The starting design is a 63-residue minibinder modelled against coenzyme PQQ synthesis protein D (PqqD) from Bacteroidota.

Target: MFNFFRKKERVLPPFESLAAYPYKDKYFYRVASWQGKDKENILILDPNNPRVITLDPWPQIVFLAAKGKMTVQQYIEYMASTYTSKIPAALDDTIIYQINQLLEERLLRFSDVPVDLDPQHDKPRQ

Starting binder: RRTRIYRYYLDLEEAERLFELYRSGRVDEEDLEEIFREYAPEDVVPVLLDSILEFFRRKRAAQ

Structure prediction before any mutation:
Amino acid sequence: MFNFFRKKERVLPPFESLAAYPYKDKYFYRVASWQGKDKENILILDPNNPRVITLDPWPQIVFLAAKGKMTVQQYIEYMASTYTSKIPAALDDTIIYQINQLLEERLLRFSDVPVDLDPQHDKPRQ
Amino acid sequence: RRTRIYRYYLDLEEAERLFELYRSGRVDEEDLEEIFREYAPEDVVPVLLDSILEFFRRKRAAQ
Repeated sequence: MFNFFRKKERVLPPFESLAAYPYKDKYFYRVASWQGKDKENILILDPNNPRVITLDPWPQIVFLAAKGKMTVQQYIEYMASTYTSKIPAALDDTIIYQINQLLEERLLRFSDVPVDLDPQHDKPRQ
Repeated sequence: RRTRIYRYYLDLEEAERLFELYRSGRVDEEDLEEIFREYAPEDVVPVLLDSILEFFRRKRAAQ
């Protein structure tokens, strides 16, 4: 029942980093447990590789969005759609950088198909 | 060379070192807590302690 707005059409930035990204069509999903630290932040936990990690805001957003139901391209397009103002020209570069860092730390994986998360990684631990 | 986007409070190398001290009796849980307080925020220390003790439990079971 909330307002149906006819959204103003937006010109997407060229997203050249996304276009060149070899893994743009891969689904991405998290492979580490996590819990709340405070209102704004999480701690990532990996008892098999005993790590306790805190993330800056952008990589935390990406880690939490990594549910295996979107490809990298779909996620970037979704994030672009959430801006009410000008879409940052470097949005794709920013998100791809965060994904690559999380992959390097083995906190994410890619899949050619959608994935259901391991329950241990889906909900925060308590 | 790139700025990292995260902070480690505990990683595998540190956990292995602490396990050797713990197994040999040179540190106990109180010592581990004191060690963690030297470099981690107060609200992270209990998480580190829980994580390291779970790692020790798994490490011992794998021997």

The binder's strand pairs backbone to backbone with the target's V52–D56 stretch, while its third helix lies across target L43, P47, P50 and V52. Every structure and binding effect described here is computed rather than measured. Each mutant is built on and compared with the best design so far, and only mutations described as kept carry forward.

## Mutant 1

Binder R4 forms a salt bridge with target E105, and A15, in the binder's first helix, touches target P50. Would R4K/A15W improve the binder?

Prediction: Probably not; it looks unchanged. The mutant's placement is too uncertain to explain why.

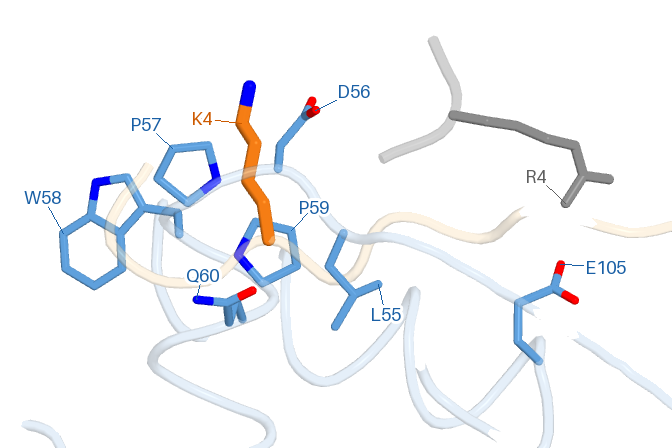
R4K is laid onto the earlier pose near target D56 and E105, with the old side chain gray, the new orange and target residues blue. In every panel, a dashed line is a polar contact in that particular model; the discussion ignores those that don't recur across predictions.

## Mutant 2

I5, on the binder's strand, rests against target P59 and Q101. Does I5M weaken or strengthen predicted binding?

Prediction: Neither; it holds steady. Methionine is also hydrophobic, but its contacts cannot be placed reliably.

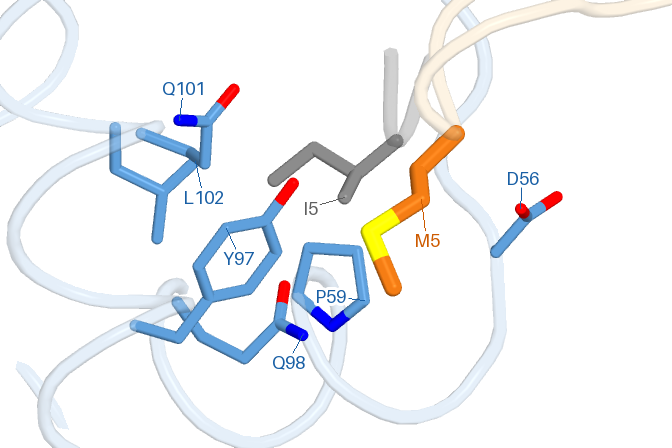
I5M is shown near target D56, P59 and Q101.

## Mutant 3

I5M/L10V pairs that substitution with a shorter side chain at binder loop residue L10, which touches target P50 and V52. True or false: predicted binding stays about equal?

Prediction: True. Again, no dependable pose emerges to interpret.

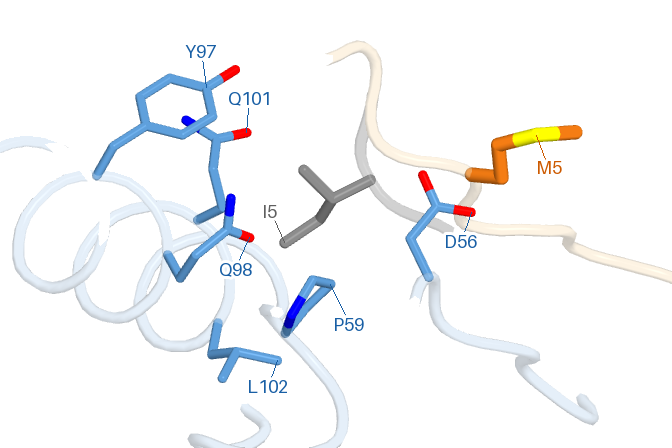
The I5M half of the pair appears beside target P59 and Q101.

## Mutant 4

On the binder's strand, R7 makes a backbone hydrogen bond with target T54. Would R7I make a better binder?

Prediction: Probably, yes, and it is kept. I7 packs against target R51, I53 and E105, and the pose shifts, bringing binder R2 and T3 against target W58. Isoleucine favors strands and may help settle this new alignment.

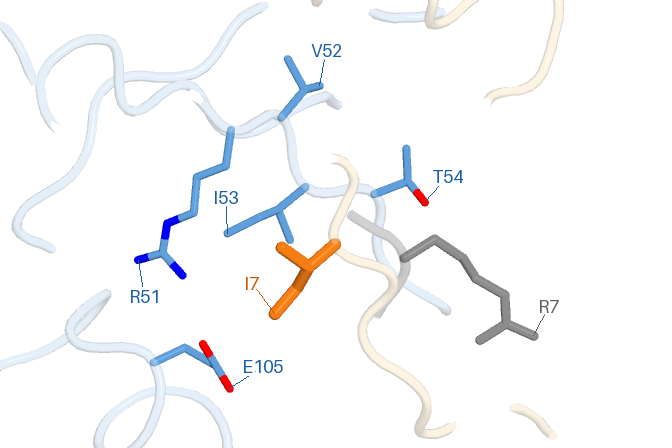
R7I is shown with target R51, I53, T54 and E105.

## Mutant 5

I7E/E54F replaces that packed isoleucine and the binder's third-helix E54, which grazes target P47. Is binding expected to weaken or strengthen?

Prediction: It weakens. The pose is uncertain, but glutamate at position 7 could sacrifice packing and repel target E105. E54F may also contribute.

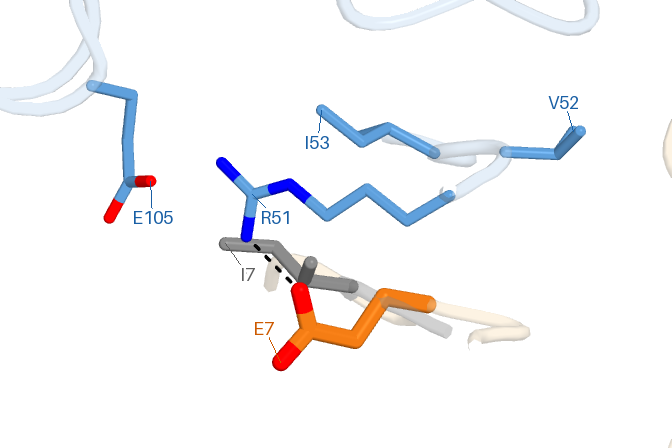
I7E appears near target R51, I53 and E105.

## Mutant 6

Binder R23, in the first helix, has no lasting target contact, while I52, in the third, leans on target P50. True or false: R23M/I52Y leaves predicted binding about the same?

Prediction: False; the mutant is expected to bind far better, and both mutations are kept. M23 still lacks a steady contact, Y52 only brushes P50, and binder R58 gains a hydrogen bond to the backbone of target P47. These contacts hardly explain so large a gain.

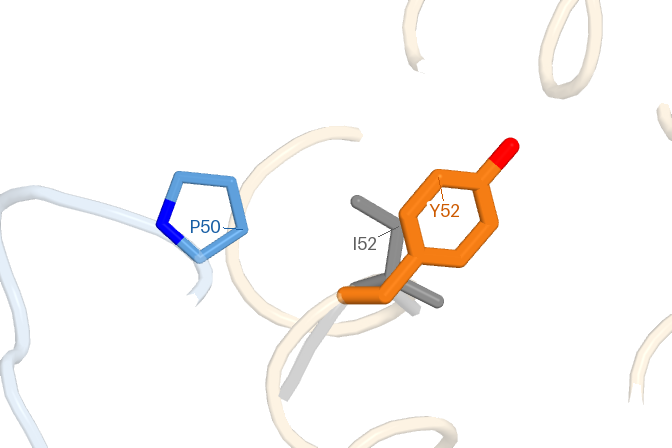
I52Y is shown beside target P50.

## Mutant 7

Binder R1 has no steady partner, while strand residue Y6 pairs with target T54 and hydrogen-bonds to target D56. Would R1S/Y6R improve the design?

Prediction: Probably, yes; both are kept. R6 preserves the backbone pairing and forms a salt bridge with D56, which S1 just grazes. Charge complementarity is a plausible cause, though neither mutation is tested alone.

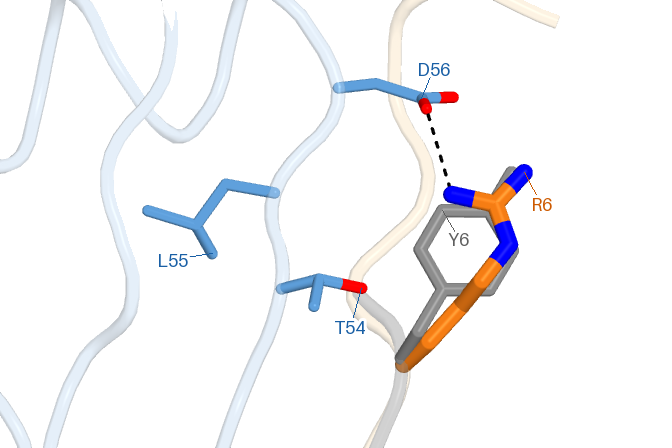
Y6R appears with target T54, L55 and D56.

## Mutant 8

Binder R2 pairs with the backbone of target W58, and binder Y8 lies against target T54. Does R2L/Y8F loosen or tighten modelled binding?

Prediction: Neither. L2 adds contacts with target D56 and P57, and F8 preserves the ring's packing, suggesting that the tyrosine hydroxyl is dispensable.

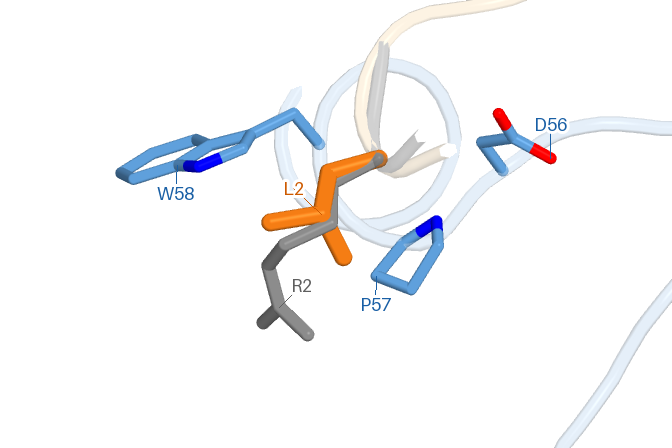
R2L is shown alongside target D56, P57 and W58.

## Mutant 9

Binder R6 bridges to target D56, and third-helix S51 skims target L45, P50 and V52. True or false: R6Q/S51F is predicted to bind about as well as the best design so far?

Prediction: True. Q6 loses the salt bridge, but binder R4 forms one with D56, and F51 packs broadly on the target's L45–V52 stretch. Gains and losses may cancel.

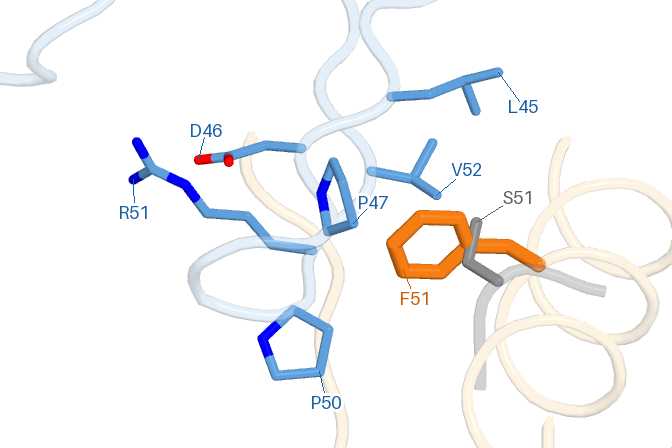
S51F appears with target L45, P47, P50 and V52.

## Mutant 10

R6Y/V44S replaces the same bridging arginine and the binder's third-helix V44, which rests on target V52. Would this make the binder better?

Prediction: Probably not; it looks far worse. Y6 trades the salt bridge for a hydrogen bond and packing with target D56, and S44 scarcely reaches the target. Losing both charge pairing and hydrophobic contact may account for the drop.

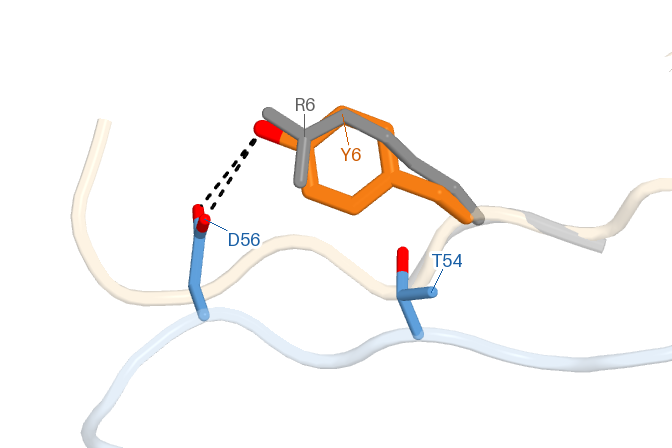
R6Y is shown with target T54 and D56.

## Mutant 11

F55, in the binder's third helix, sits against target P50. Does F55Y weaken or strengthen computed binding?

Prediction: Neither; it stays level. Y55 also meets P50, so the added hydroxyl seems to offer little.

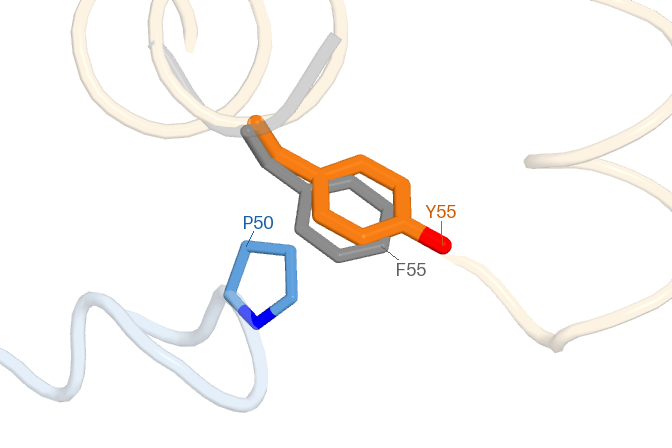
F55Y appears next to target P50.

## Mutant 12

Just past the binder's strand, Y9 lies against target R51. True or false: Y9Q leaves predicted affinity about equal?

Prediction: False; modelled binding improves, and Y9Q is kept. Glutamine still touches R51 and adds a hydrogen bond to target N49, which likely explains the gain.

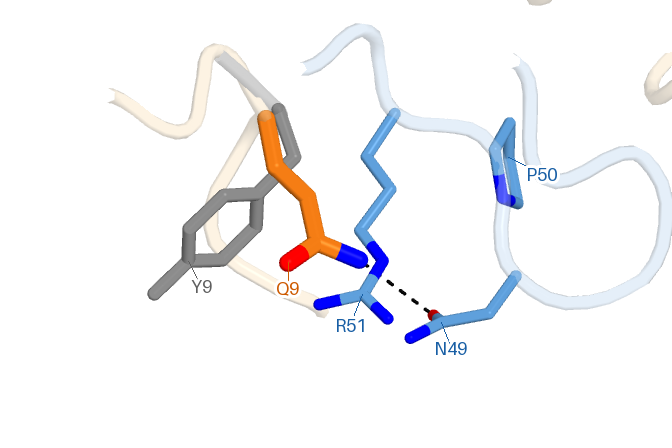
Y9Q is shown with target N49, P50 and R51.

## Mutant 13

Binder Y8 pairs with the backbone of target V52 and covers target T54. Would Y8A improve the binder?

Prediction: Probably not; it looks far worse. A8 retains the pairing but loses the T54 packing, and binder Q9 and Y52 lose hydrogen bonds to the target. Since phenylalanine is tolerated in mutant 8, the ring's bulk probably matters.

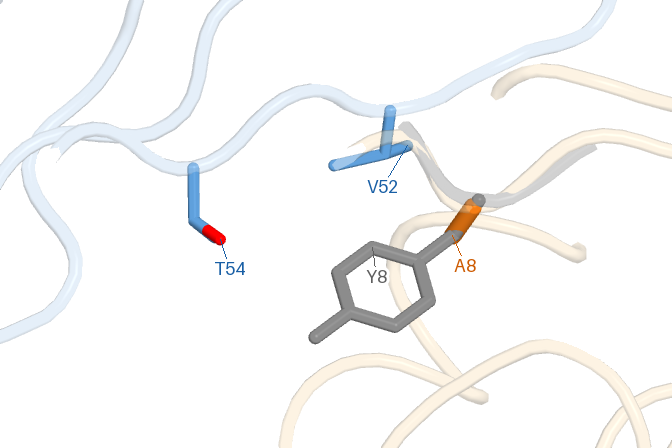
Y8A appears beside target V52 and T54.

## Mutant 14

Binder loop residues R2 and R4 make backbone hydrogen bonds with target W58 and D56, respectively. Does R2S/R4E lower or raise predicted affinity?

Prediction: Neither. Those bonds survive, although E4 sits near the like-charged D56. Both positions seem to work mainly through their backbones.

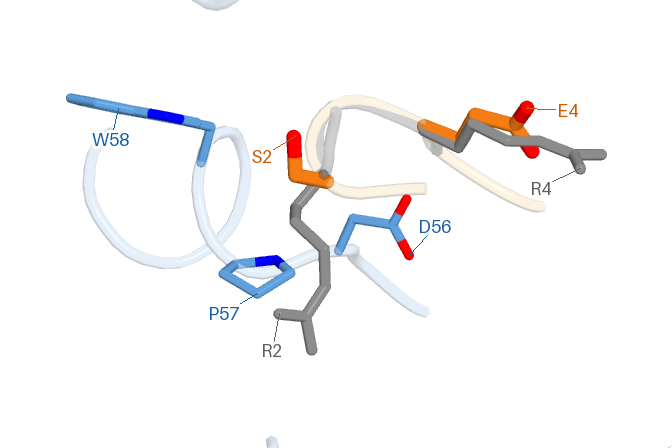
R2S/R4E is shown with target D56, P57 and W58.

## Mutant 15

R6I/S51K alters the binder's salt bridge partner for target D56 and its serine near target L45, P50 and V52. True or false: computed binding stays about the same?

Prediction: False; it is expected to be worse. K51 hydrogen-bonds to the backbone of target D46, but I6 cannot form the salt bridge, and binder Q9 loses its bond to target N49. A new bridge from binder R4 to D56 apparently fails to compensate.

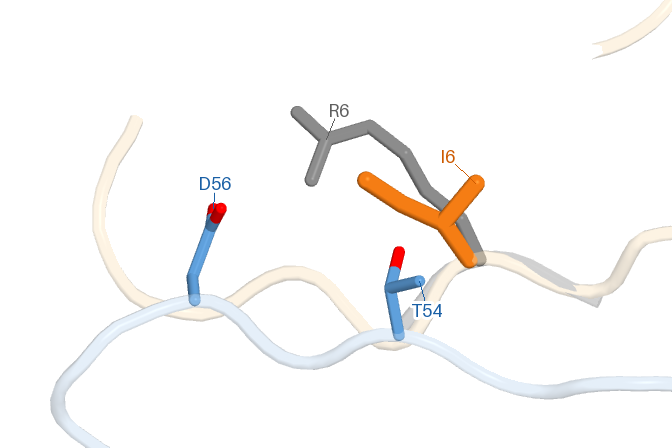
R6I appears with target T54 and D56.

## Mutant 16

Binder R2 pairs with target W58, and binder Q9 hydrogen-bonds to target N49. Does R2K/Q9E weaken or strengthen modelled binding?

Prediction: It weakens. K2 maintains the pairing, but E9 loses the N49 bond and binder Y52 loses its contacts with target P50. Swapping the amide for an acid is the likelier cause, though it is not isolated.

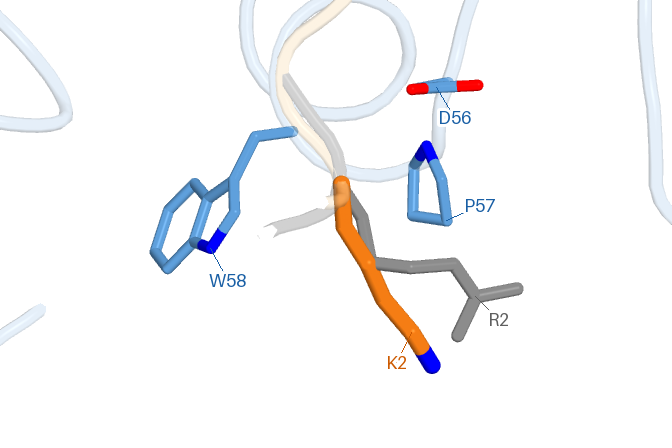
R2K is shown near target D56, P57 and W58.

## Mutant 17

Binder loop residue T3 touches target W58 and bonds through its backbone to target D56 and Q98, while binder S51 only skims target L45, P50 and V52. Would T3N/S51V make the binder better?

Prediction: Probably, yes; both are kept. The N3 side chain hydrogen-bonds to Q98, and V51 nestles against target L45, P47, P50, R51 and V52. Either the polar bond or the fuller hydrophobic packing could be responsible.

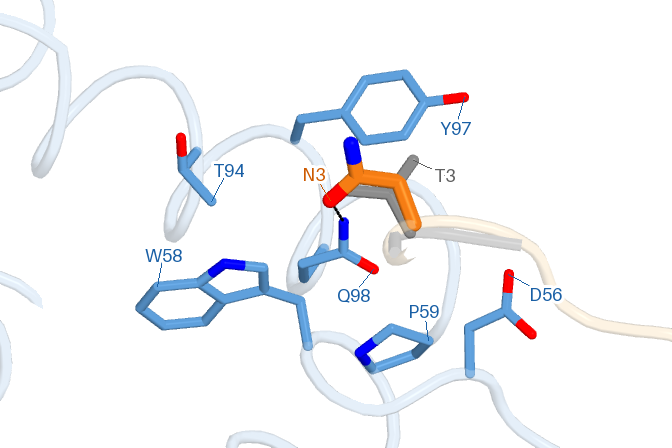
T3N appears with target D56, W58 and Q98.

## What the predictions favor

Mutant 17 is the best design overall, carrying R1S/T3N/Y6R/R7I/Y9Q/R23M/S51V/I52Y. It is predicted to bind far better than the start, with a confidently modelled interface.

Final binder: SRNRIRIYQLDLEEAERLFELYMSGRVDEEDLEEIFREYAPEDVVPVLLDVYLEFFRRKRAAQ

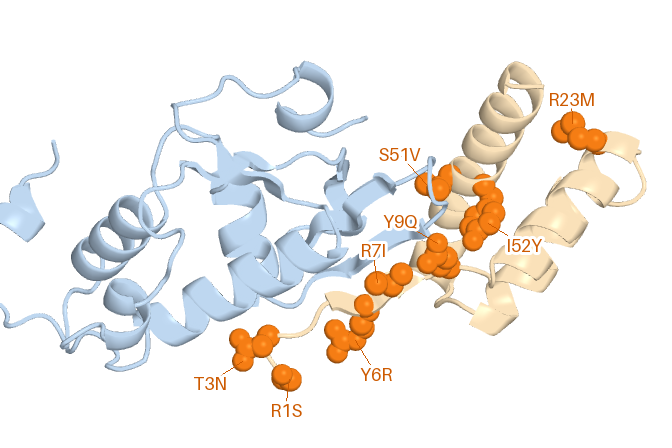
The final complex shows the target in pale blue and the binder in pale orange, with side chains that differ from the start as orange spheres.

The predictions favor a binder strand paired along target V52–D56, with hydrophobic side chains at binder positions 5 and 7, arginine at 6 facing target D56, an aromatic ring at 8 over target T54, and a neutral amide at 9. Single mutations support the choices at 7, 8 and 9. The case for arginine at 6 and asparagine at 3 rests on paired changes.

On the binder's third helix, they favor nonpolar contact around target P50 and V52, with valine at 51 and aromatic rings at 52 and 55, although the gain with Y52 cannot be separated from R23M. Binder positions 2 and 4 appear tolerant of varied side chains.

The clearest change to avoid is stripping the ring from binder position 8. Paired mutations also argue against acidic residues at 7 or 9, and against giving up R6 while placing serine at 44 or lysine at 51.